The target is sporulation protein YabP from a Bacillota bacterium: MLDDRKRVSTPFQHKLTITEREAVVVDGVNNVESFDDQEVILETTSGMLILHGREFHIKQLNLDQGNLIIEGYVMGLEYAEEMGKKARGFLERLFK

The starting binder is a nanobody, numbered sequentially along its chain: QVQLQESGGGLVQAGDSLRLSCAASGRSISDFSMGWFRQAPGKEREFVAASGGSTVYVDSVKGRFTISRNNAKNTVYLQMNSLKPEDTAVYYCVANDPPRRIKIGSRSGPDYWGQGTQVTVSS

A model of the two together, with the target as the first chain:
Amino acid sequence: MLDDRKRVSTPFQHKLTITEREAVVVDGVNNVESFDDQEVILETTSGMLILHGREFHIKQLNLDQGNLIIEGYVMGLEYAEEMGKKARGFLERLFK
Amino acid sequence: QVQLQESGGGLVQAGDSLRLSCAASGRSISDFSMGWFRQAPGKEREFVAASGGSTVYVDSVKGRFTISRNNAKNTVYLQMNSLKPEDTAVYYCVANDPPRRIKIGSRSGPDYWGQGTQVTVSS
Repeated sequence: MLDDRKRVSTPFQHKLTITEREAVVVDGVNNVESFDDQEVILETTSGMLILHGREFHIKQLNLDQGNLIIEGYVMGLEYAEEMGKKARGFLERLFK
Repeated sequence: QVQLQESGGGLVQAGDSLRLSCAASGRSISDFSMGWFRQAPGKEREFVAASGGSTVYVDSVKGRFTISRNNAKNTVYLQMNSLKPEDTAVYYCVANDPPRRIKIGSRSGPDYWGQGTQVTVSS
């Protein structure tokens, strides 16, 4: 019954657009892992994206296109390929 | 593994309130991140609200809608106040197994879906 809900057969291209550090449009979003007014953690088709800032809120989040529009003040961003990549980089620095 | 059934939709006038209920069976709602999506005719399914560790709303409903839970009744609610014609849609209750909170992924979206309940707001 609900098992025939729409399935997207082709992964969406990930794209990140930041306008004036106030508007963030993210395409290719698979999951919003965490969302609060200072930090947003997204699973994207190109890896985990972490946004840092203030006053983040969700303007729009569309399921079928994996499209998220956030407003707020952007202070930083980083891409991480899961905790394993961060952990590996940390360990490499310790064992120089 | 969990079945979700929405109720409480209907036809109302702008400014009215409605309360949607989502009864869950099979597993406790305390095991999930619970939420609501909606789909207006000709539009994509869009996120409305999620309840998990914290509560998140889309801007267009913030301050008007409230998601809540009654674990004893295994039921999630969406209290919708100050309804507008733009809120007209089929409303779906959804559930995601941890760690997923607002799952929209390219292959499946949320892990579990209800059947949907129609909300129509006339001007």

Nothing here has been measured: every structure and every effect on binding is a model's prediction.

## Variant 1: Y112F

Y112F removes the hydroxyl from the binder's Tyr112, a CDR3 residue with no lasting target contact. Carrying it, the nanobody is predicted to be a weaker binder than the starting design, which remains the current lead.

Phe112 makes no lasting contact either, but the binder repositions, and its Arg100 loses the target's Asn31 and Glu43. The hydroxyl may support the loop's shape indirectly.

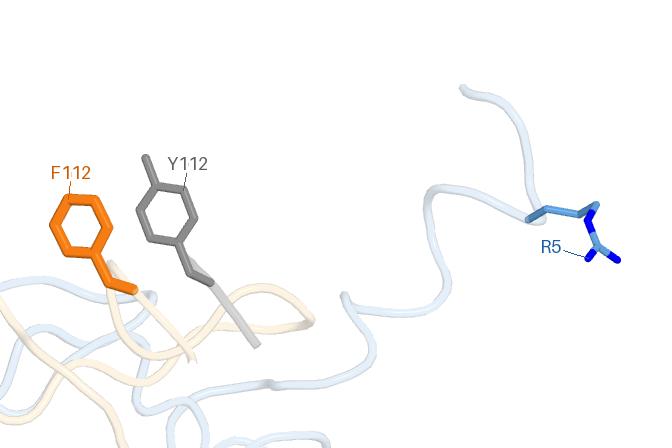
Y112F near the target's Arg5, with the old side chain gray, the new one orange and target residues blue. Throughout, dashed lines are the polar contacts of just the one model drawn; the text counts only contacts that most of the models share.

## Variant 2: V56L, I104M, S108G

In CDR2, the binder's Val56 rests against the target's Phe35 and Ile58. In CDR3, Ile104 nestles among the target's Val29, Asn30, Leu61, Leu63 and Gly66, while Ser108 has no persistent partner. With V56L, I104M and S108G installed, the binder is expected to prove far superior, and it becomes the current lead.

Leu56 keeps both partners, and Met104 adds the target's Asn67. The binder's Phe37 and Ser106 also gain contacts, although its Glu44 and Arg45 each lose a hydrogen bond. Longer hydrophobic side chains may fill the surface better, and glycine may relax the loop, but their contributions cannot be separated.

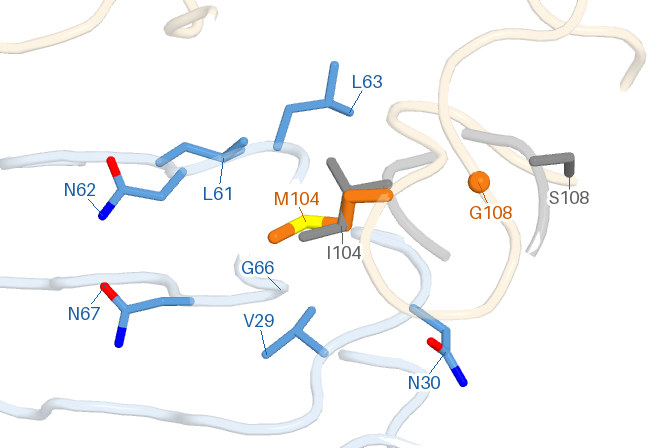
I104M and S108G with the target's Val29, Asn30, Leu61, Leu63, Gly66 and Asn67.

## Variant 3: R107Y

In the current lead, CDR3's Arg107 touches the target's Asn30 and forms a salt bridge with its Glu43. Here is what R107Y does: it keeps predicted affinity about the same, so the lead stays.

Tyr107 contacts the target's Asn30 and Asn31 and hydrogen-bonds to Glu43. Either these contacts compensate for the salt bridge, or the bridge contributes little.

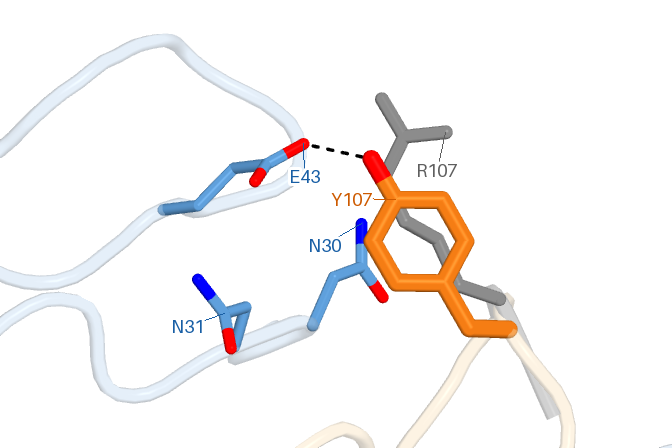
R107Y beside the target's Asn30, Asn31 and Glu43.

## Variant 4: I102F

CDR3's Ile102 hydrogen-bonds through its backbone to the target's Asn31 and Val32, and lies against Val32 and Leu61. For I102F, predicted binding is much lower, and the mutation is dropped.

Phe102 keeps the hydrogen bonds and the Val32 contact but loses Leu61. A flat, bulky ring probably fits this hydrophobic spot less well than a branched aliphatic chain.

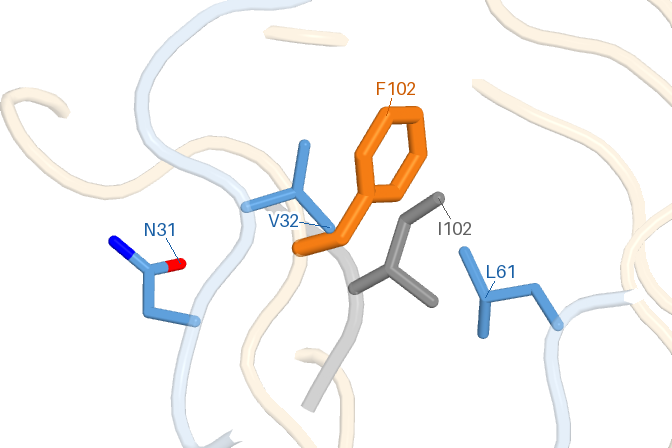
I102F with the target's Asn31, Val32 and Leu61.

## Variant 5: S106E

CDR3's Ser106 touches the target's Phe12 and hydrogen-bonds to Asn30 through both backbone and side chain. S106E is predicted to leave binding essentially unchanged and is not kept.

Glu106 retains Phe12 and the backbone bond, trading the side-chain bond for contact with the target's Thr45. The position seems exposed enough to accept a charge.

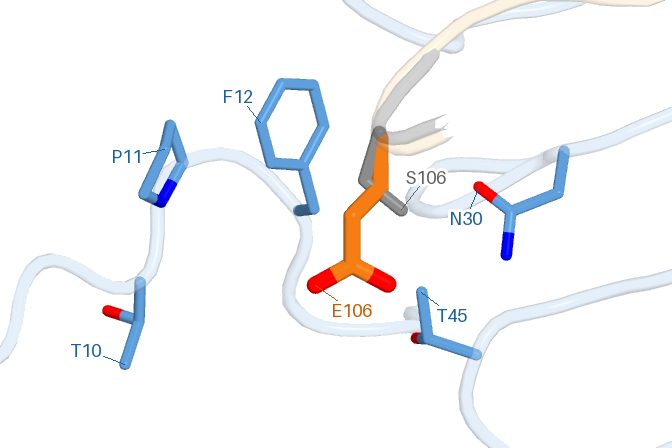
S106E with the target's Pro11, Phe12, Asn30 and Thr45.

## Variant 6: D59T, R101P, G105A

CDR2's Asp59 lies along the target's His57, Ile58 and Lys59, hydrogen-bonding to the first two, with the like-charged Glu71 nearby. In CDR3, the backbones of Arg101 and Gly105 bond to the target's Asn31 and Leu63, respectively. Carrying D59T, R101P and G105A, the nanobody is predicted to be a weaker binder than the current lead, which stands.

Thr59 loses the His57 bond. Pro101, lacking an amide hydrogen, touches the target's Glu33 and no longer bonds to Asn31. Ala105 keeps its bond and adds the target's Asp64. The binder's Arg100 also loses its salt bridge, so several polar losses may outweigh the new contacts.

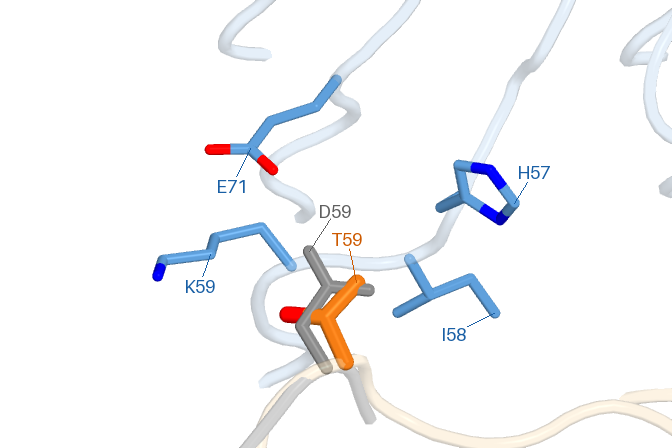
D59T with the target's His57, Ile58, Lys59 and Glu71.

## Variant 7: S106D

S106D puts a short acidic side chain in place of the binder's Ser106, which meets the target's Phe12 and Asn30. With it installed, the binder is expected to prove roughly equivalent, leaving the lead in place.

Asp106 keeps both Asn30 bonds but loses Phe12. As with glutamate, a modest exchange of contacts appears to cost little.

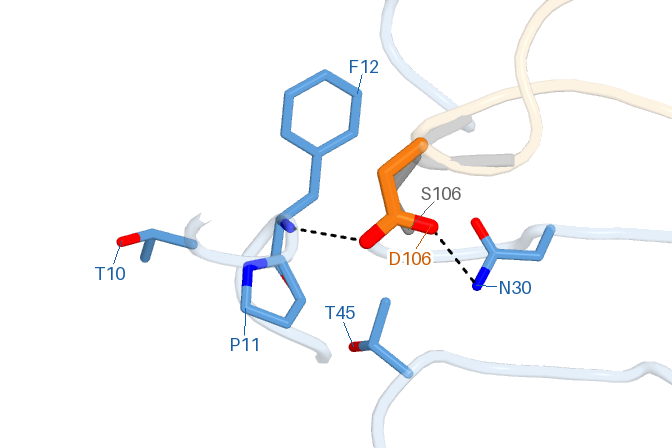
S106D with the target's Pro11, Phe12, Asn30 and Thr45.

## Variant 8: V58I, D59E, S106A

The binder's Val58 grazes the target's Ile58, Lys59 and Gln60. Its Asp59 bonds to the target's His57 and Ile58, and its Ser106 to Asn30. Together, V58I, D59E and S106A lower modelled affinity and are discarded.

The binder's new Ile58 leans on the target's Lys59. Glu59 keeps its backbone bond but loses the His57 bond and the Lys59 contact, while Ala106 gives up the side-chain bond to Asn30. S106E lost that same bond without penalty, which casts more suspicion on the CDR2 changes.

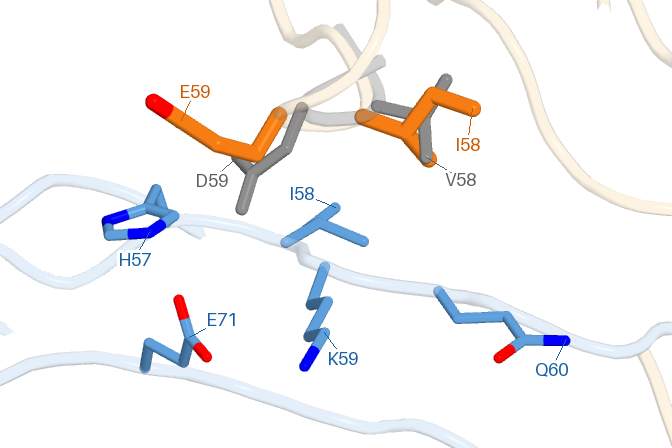
D59E and V58I with the target's His57, Ile58, Lys59, Gln60 and Glu71.

## Variant 9: L56K

The binder's Leu56 covers the target's hydrophobic Phe35 and Ile58. For L56K, computed binding is far lower, so leucine stays.

Lys56 still touches Phe35 and bonds to its backbone, but loses Ile58, and the binder's Ser54 loses its own bond to Phe35. Placing a charge against this nonpolar patch probably costs more than a hydrogen bond repays.

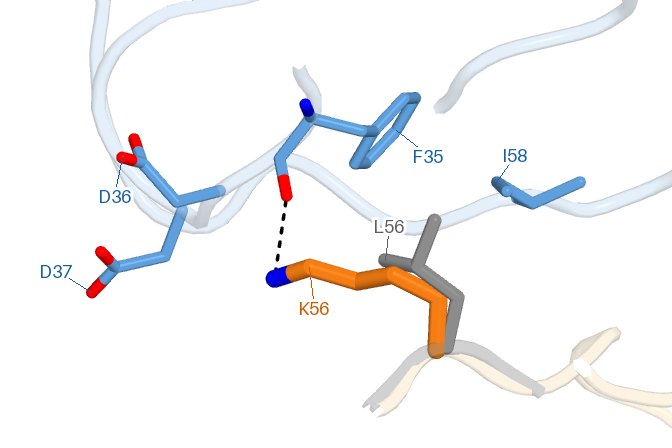
L56K with the target's Phe35, Asp36, Asp37 and Ile58.

## Variant 10: R100L, I102L, P110S

In CDR3, Arg100 touches the target's Asn31 and pairs with Glu43, Ile102 meets Val32 and Leu61, and Pro110 rests on Leu63. R100L, I102L and P110S are predicted to weaken binding sharply, and none is kept.

The model cannot place this variant reliably, so its contacts are unknown. Losing a charge, reshaping a hydrophobic side chain and removing a rigid proline could each contribute.

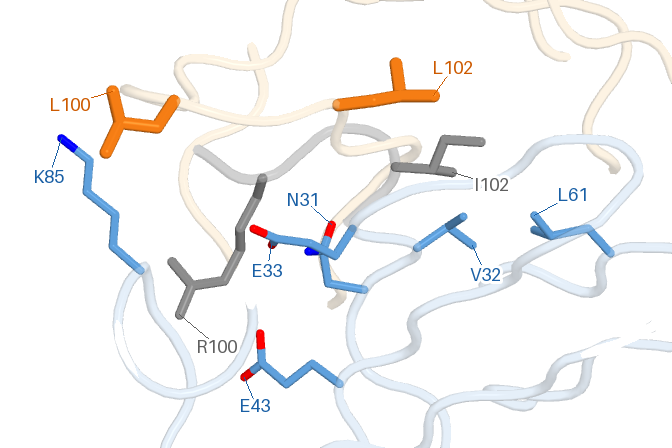
I102L and R100L, laid onto the earlier design's pose, near the target's Asn31, Val32, Glu43 and Leu61.

## Variant 11: R107G

R107G removes the side chain of the binder's Arg107, which touches the target's Asn30 and pairs with Glu43. Carrying it, the nanobody is predicted to be a stronger binder, and it becomes the current lead.

Gly107 bonds to Asn30 through its backbone, and the framework's Arg45 regains a backbone bond to the target's Leu63. That bond also returned in variants that did not improve, so it is unlikely to be the whole explanation. Glycine may let the loop settle in a way that arginine and tyrosine do not.

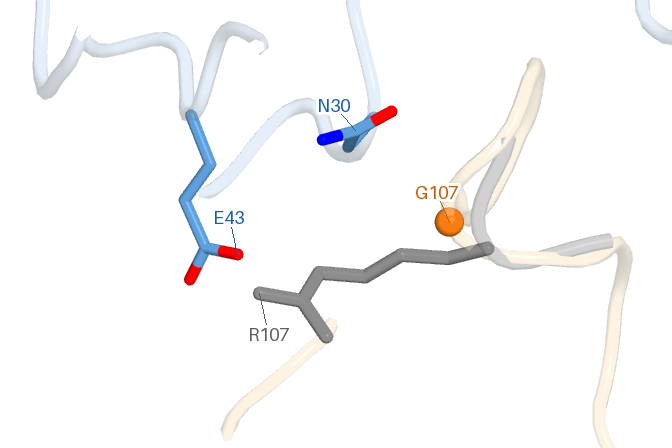
R107G beside the target's Asn30 and Glu43.

## Variant 12: S54T

CDR2's Ser54 hydrogen-bonds to the backbone of the target's Phe35. With S54T installed, the binder is expected to be about equivalent, and serine is retained.

Thr54 only brushes the target's Phe35 and Asp36. The lost bond apparently matters little.

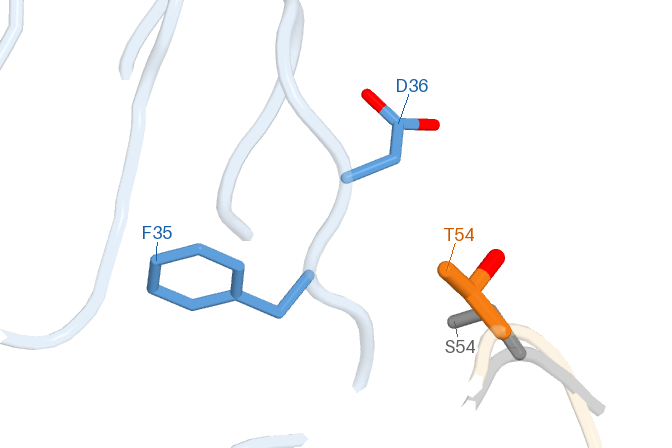
S54T beside the target's Phe35 and Asp36.

## Variant 13: D59E, I102K, G105P

The binder's Asp59, Ile102 and Gly105 make backbone bonds to the target's Ile58, Val32 and Leu63, respectively. D59E, I102K and G105P lower modelled affinity greatly, and the lead holds.

No trustworthy complex emerges. Lysine would bring charge to a hydrophobic spot, and proline would restrict the backbone, but neither is tested alone.

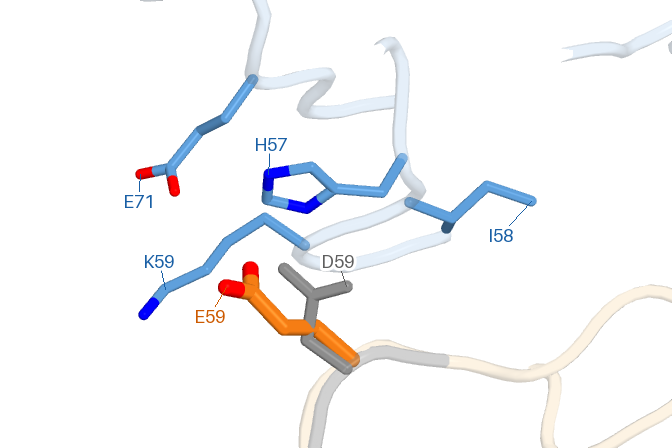
D59E, laid onto the earlier design's pose, with the target's His57, Ile58, Lys59 and Glu71.

## Variant 14: S54Y, R101Q, G105E

The binder's Ser54 bonds to the target's Phe35, Arg101 to Asn31 and Gly105 to Leu63. For S54Y, R101Q and G105E, predicted binding is much lower, and all three are rejected.

The binding mode is uncertain, so contacts offer no explanation. One possibility is that glutamate crowds the loop and repels the target's Asp64.

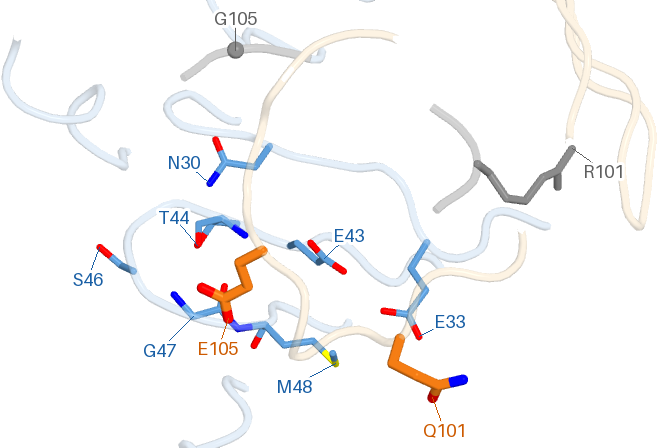
G105E and R101Q, laid onto the earlier design's pose, near the target's Asn30, Glu33 and Glu43.

## Variant 15: S54P, Y57G, S106Q

In CDR2, Ser54 bonds to the target's Phe35 and Tyr57 skims its Ile58. The binder's Ser106 now bonds to both Asn30 and the backbone of Phe12 on the target. S54P, Y57G and S106Q are predicted to weaken binding severely and are set aside.

None of the new residues holds a contact. The binder moves, breaking the backbone bonds from its Arg45 and Phe47 to the target's Leu63 and Leu61. Proline and glycine may distort CDR2 and the neighboring framework.

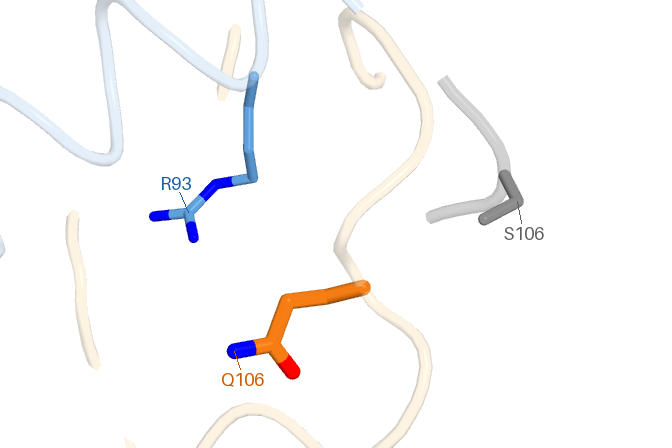
S106Q, with the old binder laid onto the new pose, near the target's Arg93.

## Variant 16: D59E, R100W, G105N

The binder's Asp59 bonds to the target's His57, Arg100 pairs with Glu43, and Gly105 bonds to Leu63. Carrying D59E, R100W and G105N, the nanobody is predicted to be a far weaker binder, so the lead is unchanged.

Glu59 again loses the His57 bond. Trp100 touches the target's Asn30, Asn31 and Glu43 but cannot form a salt bridge. Asn105 adds a bond to the target's Asp64, while neighboring Met104 loses side-chain contact with Asn30 and Leu63. The new contacts may come at the expense of more valuable ones.

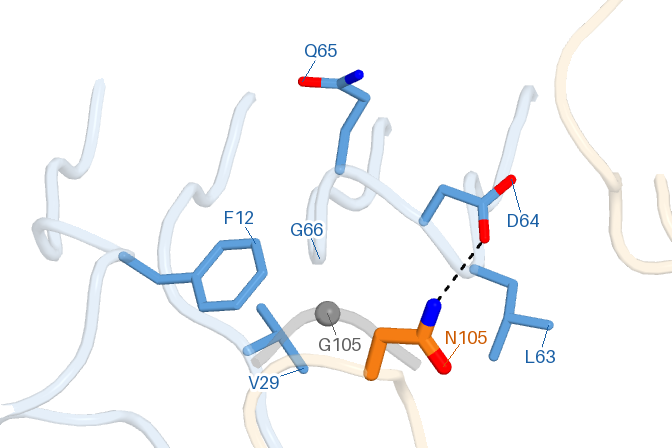
G105N with the target's Phe12, Val29, Leu63, Asp64 and Gln65.

## Variant 17: S54Y, R101K, S106G

The binder's Ser54 bonds to the target's Phe35, Arg101 to Asn31, and Ser106 to Phe12 and Asn30. With S54Y, R101K and S106G installed, the binder is expected to prove far inferior and is not carried forward.

Tyr54 keeps the Phe35 bond, but Lys101 disengages and Gly106 merely grazes the target's Val29 and Asn30. The binder's Ile102 also loses its Asn31 bond, and Met104 its side-chain contact with Asn30, suggesting that CDR3 loosens its hold.

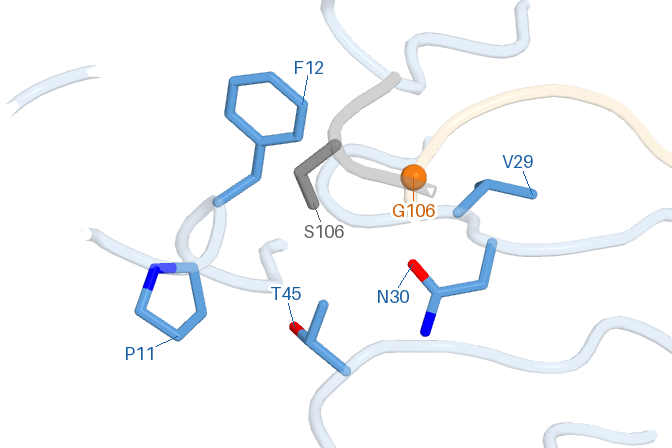
S106G with the target's Phe12, Val29, Asn30 and Thr45.

## Variant 18: I102P, M104V, S106Q

The binder's Ile102 and Met104 pair backbones with the target's Val32 and Asn30 and both touch Leu61, while its Ser106 meets Phe12 and Asn30. Together, I102P, M104V and S106Q cut computed affinity steeply, and the lead remains.

The model finds no dependable placement. Proline could disrupt the backbone pairing, and valine may be too short to reach all of methionine's partners.

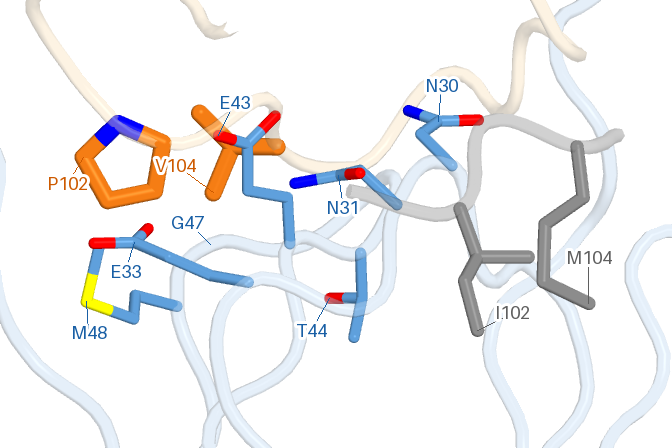
M104V and I102P, laid onto the earlier design's pose, near the target's Asn30, Asn31, Glu33 and Glu43.

## Variant 19: G105N, G107S, G109Q

In CDR3, Gly105 bonds to the target's Leu63, Gly107 bonds to Asn30, and Gly109 lightly touches Leu63. For G105N, G107S and G109Q, predicted binding is far lower, and the glycines stay.

The complex is too uncertain to read contacts from. The loop may need backbone angles that glycine adopts most easily.

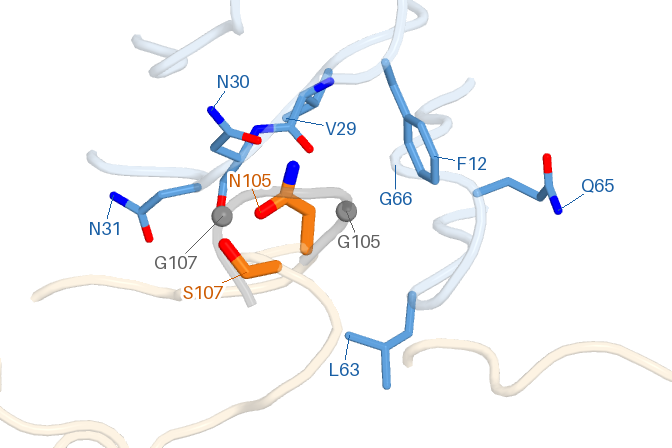
G105N and G107S, laid onto the earlier design's pose, near the target's Phe12, Asn30, Leu63 and Gln65.

## What YabP wants from a binder

The best design is variant 11, carrying V56L, I104M, R107G and S108G. Its interface is modelled with confidence, and it is predicted to bind far better than the starting nanobody.

Final sequence: QVQLQESGGGLVQAGDSLRLSCAASGRSISDFSMGWFRQAPGKEREFVAASGGSTLYVDSVKGRFTISRNNAKNTVYLQMNSLKPEDTAVYYCVANDPPRRIKMGSGGGPDYWGQGTQVTVSS

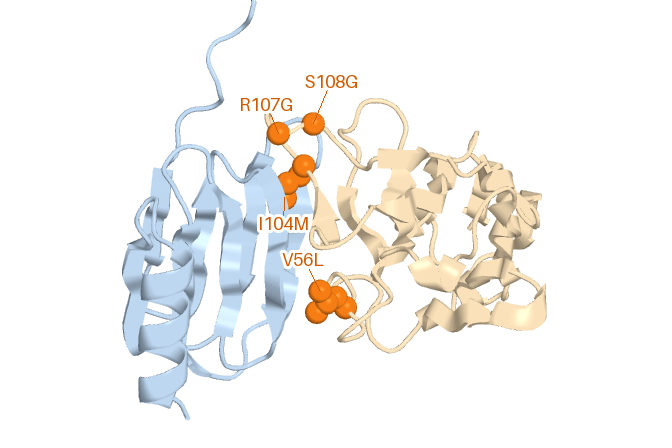
The final complex, with the target pale blue, the binder pale orange and side chains that differ from the start as orange spheres.

The predictions favor hydrophobic contact held in register by backbone hydrogen bonds. The target's Leu61 and Leu63 are central, met by the binder's framework residues Phe37, Arg45, Phe47 and Trp113 and by CDR3. Its Asn30, Asn31 and Val32 bond to the CDR3 backbone.

On the binder, the favored side chains are isoleucine at 102, a long nonpolar methionine at 104, and leucine at 56 against the target's Phe35. Glycine is preferred at 107. Keeping Gly105, Gly108, Asp59 by the target's His57, and Arg100 by its Glu43 also looks prudent, although those positions changed only in combinations. Position 106 accepts either acidic residue, and 54 accepts threonine, with no predicted gain.

The predictions argue against a ring at 102, lysine at 56 and removal of the Tyr112 hydroxyl. Less directly, they discourage new prolines in the contacting loops and replacement of several CDR3 glycines at once.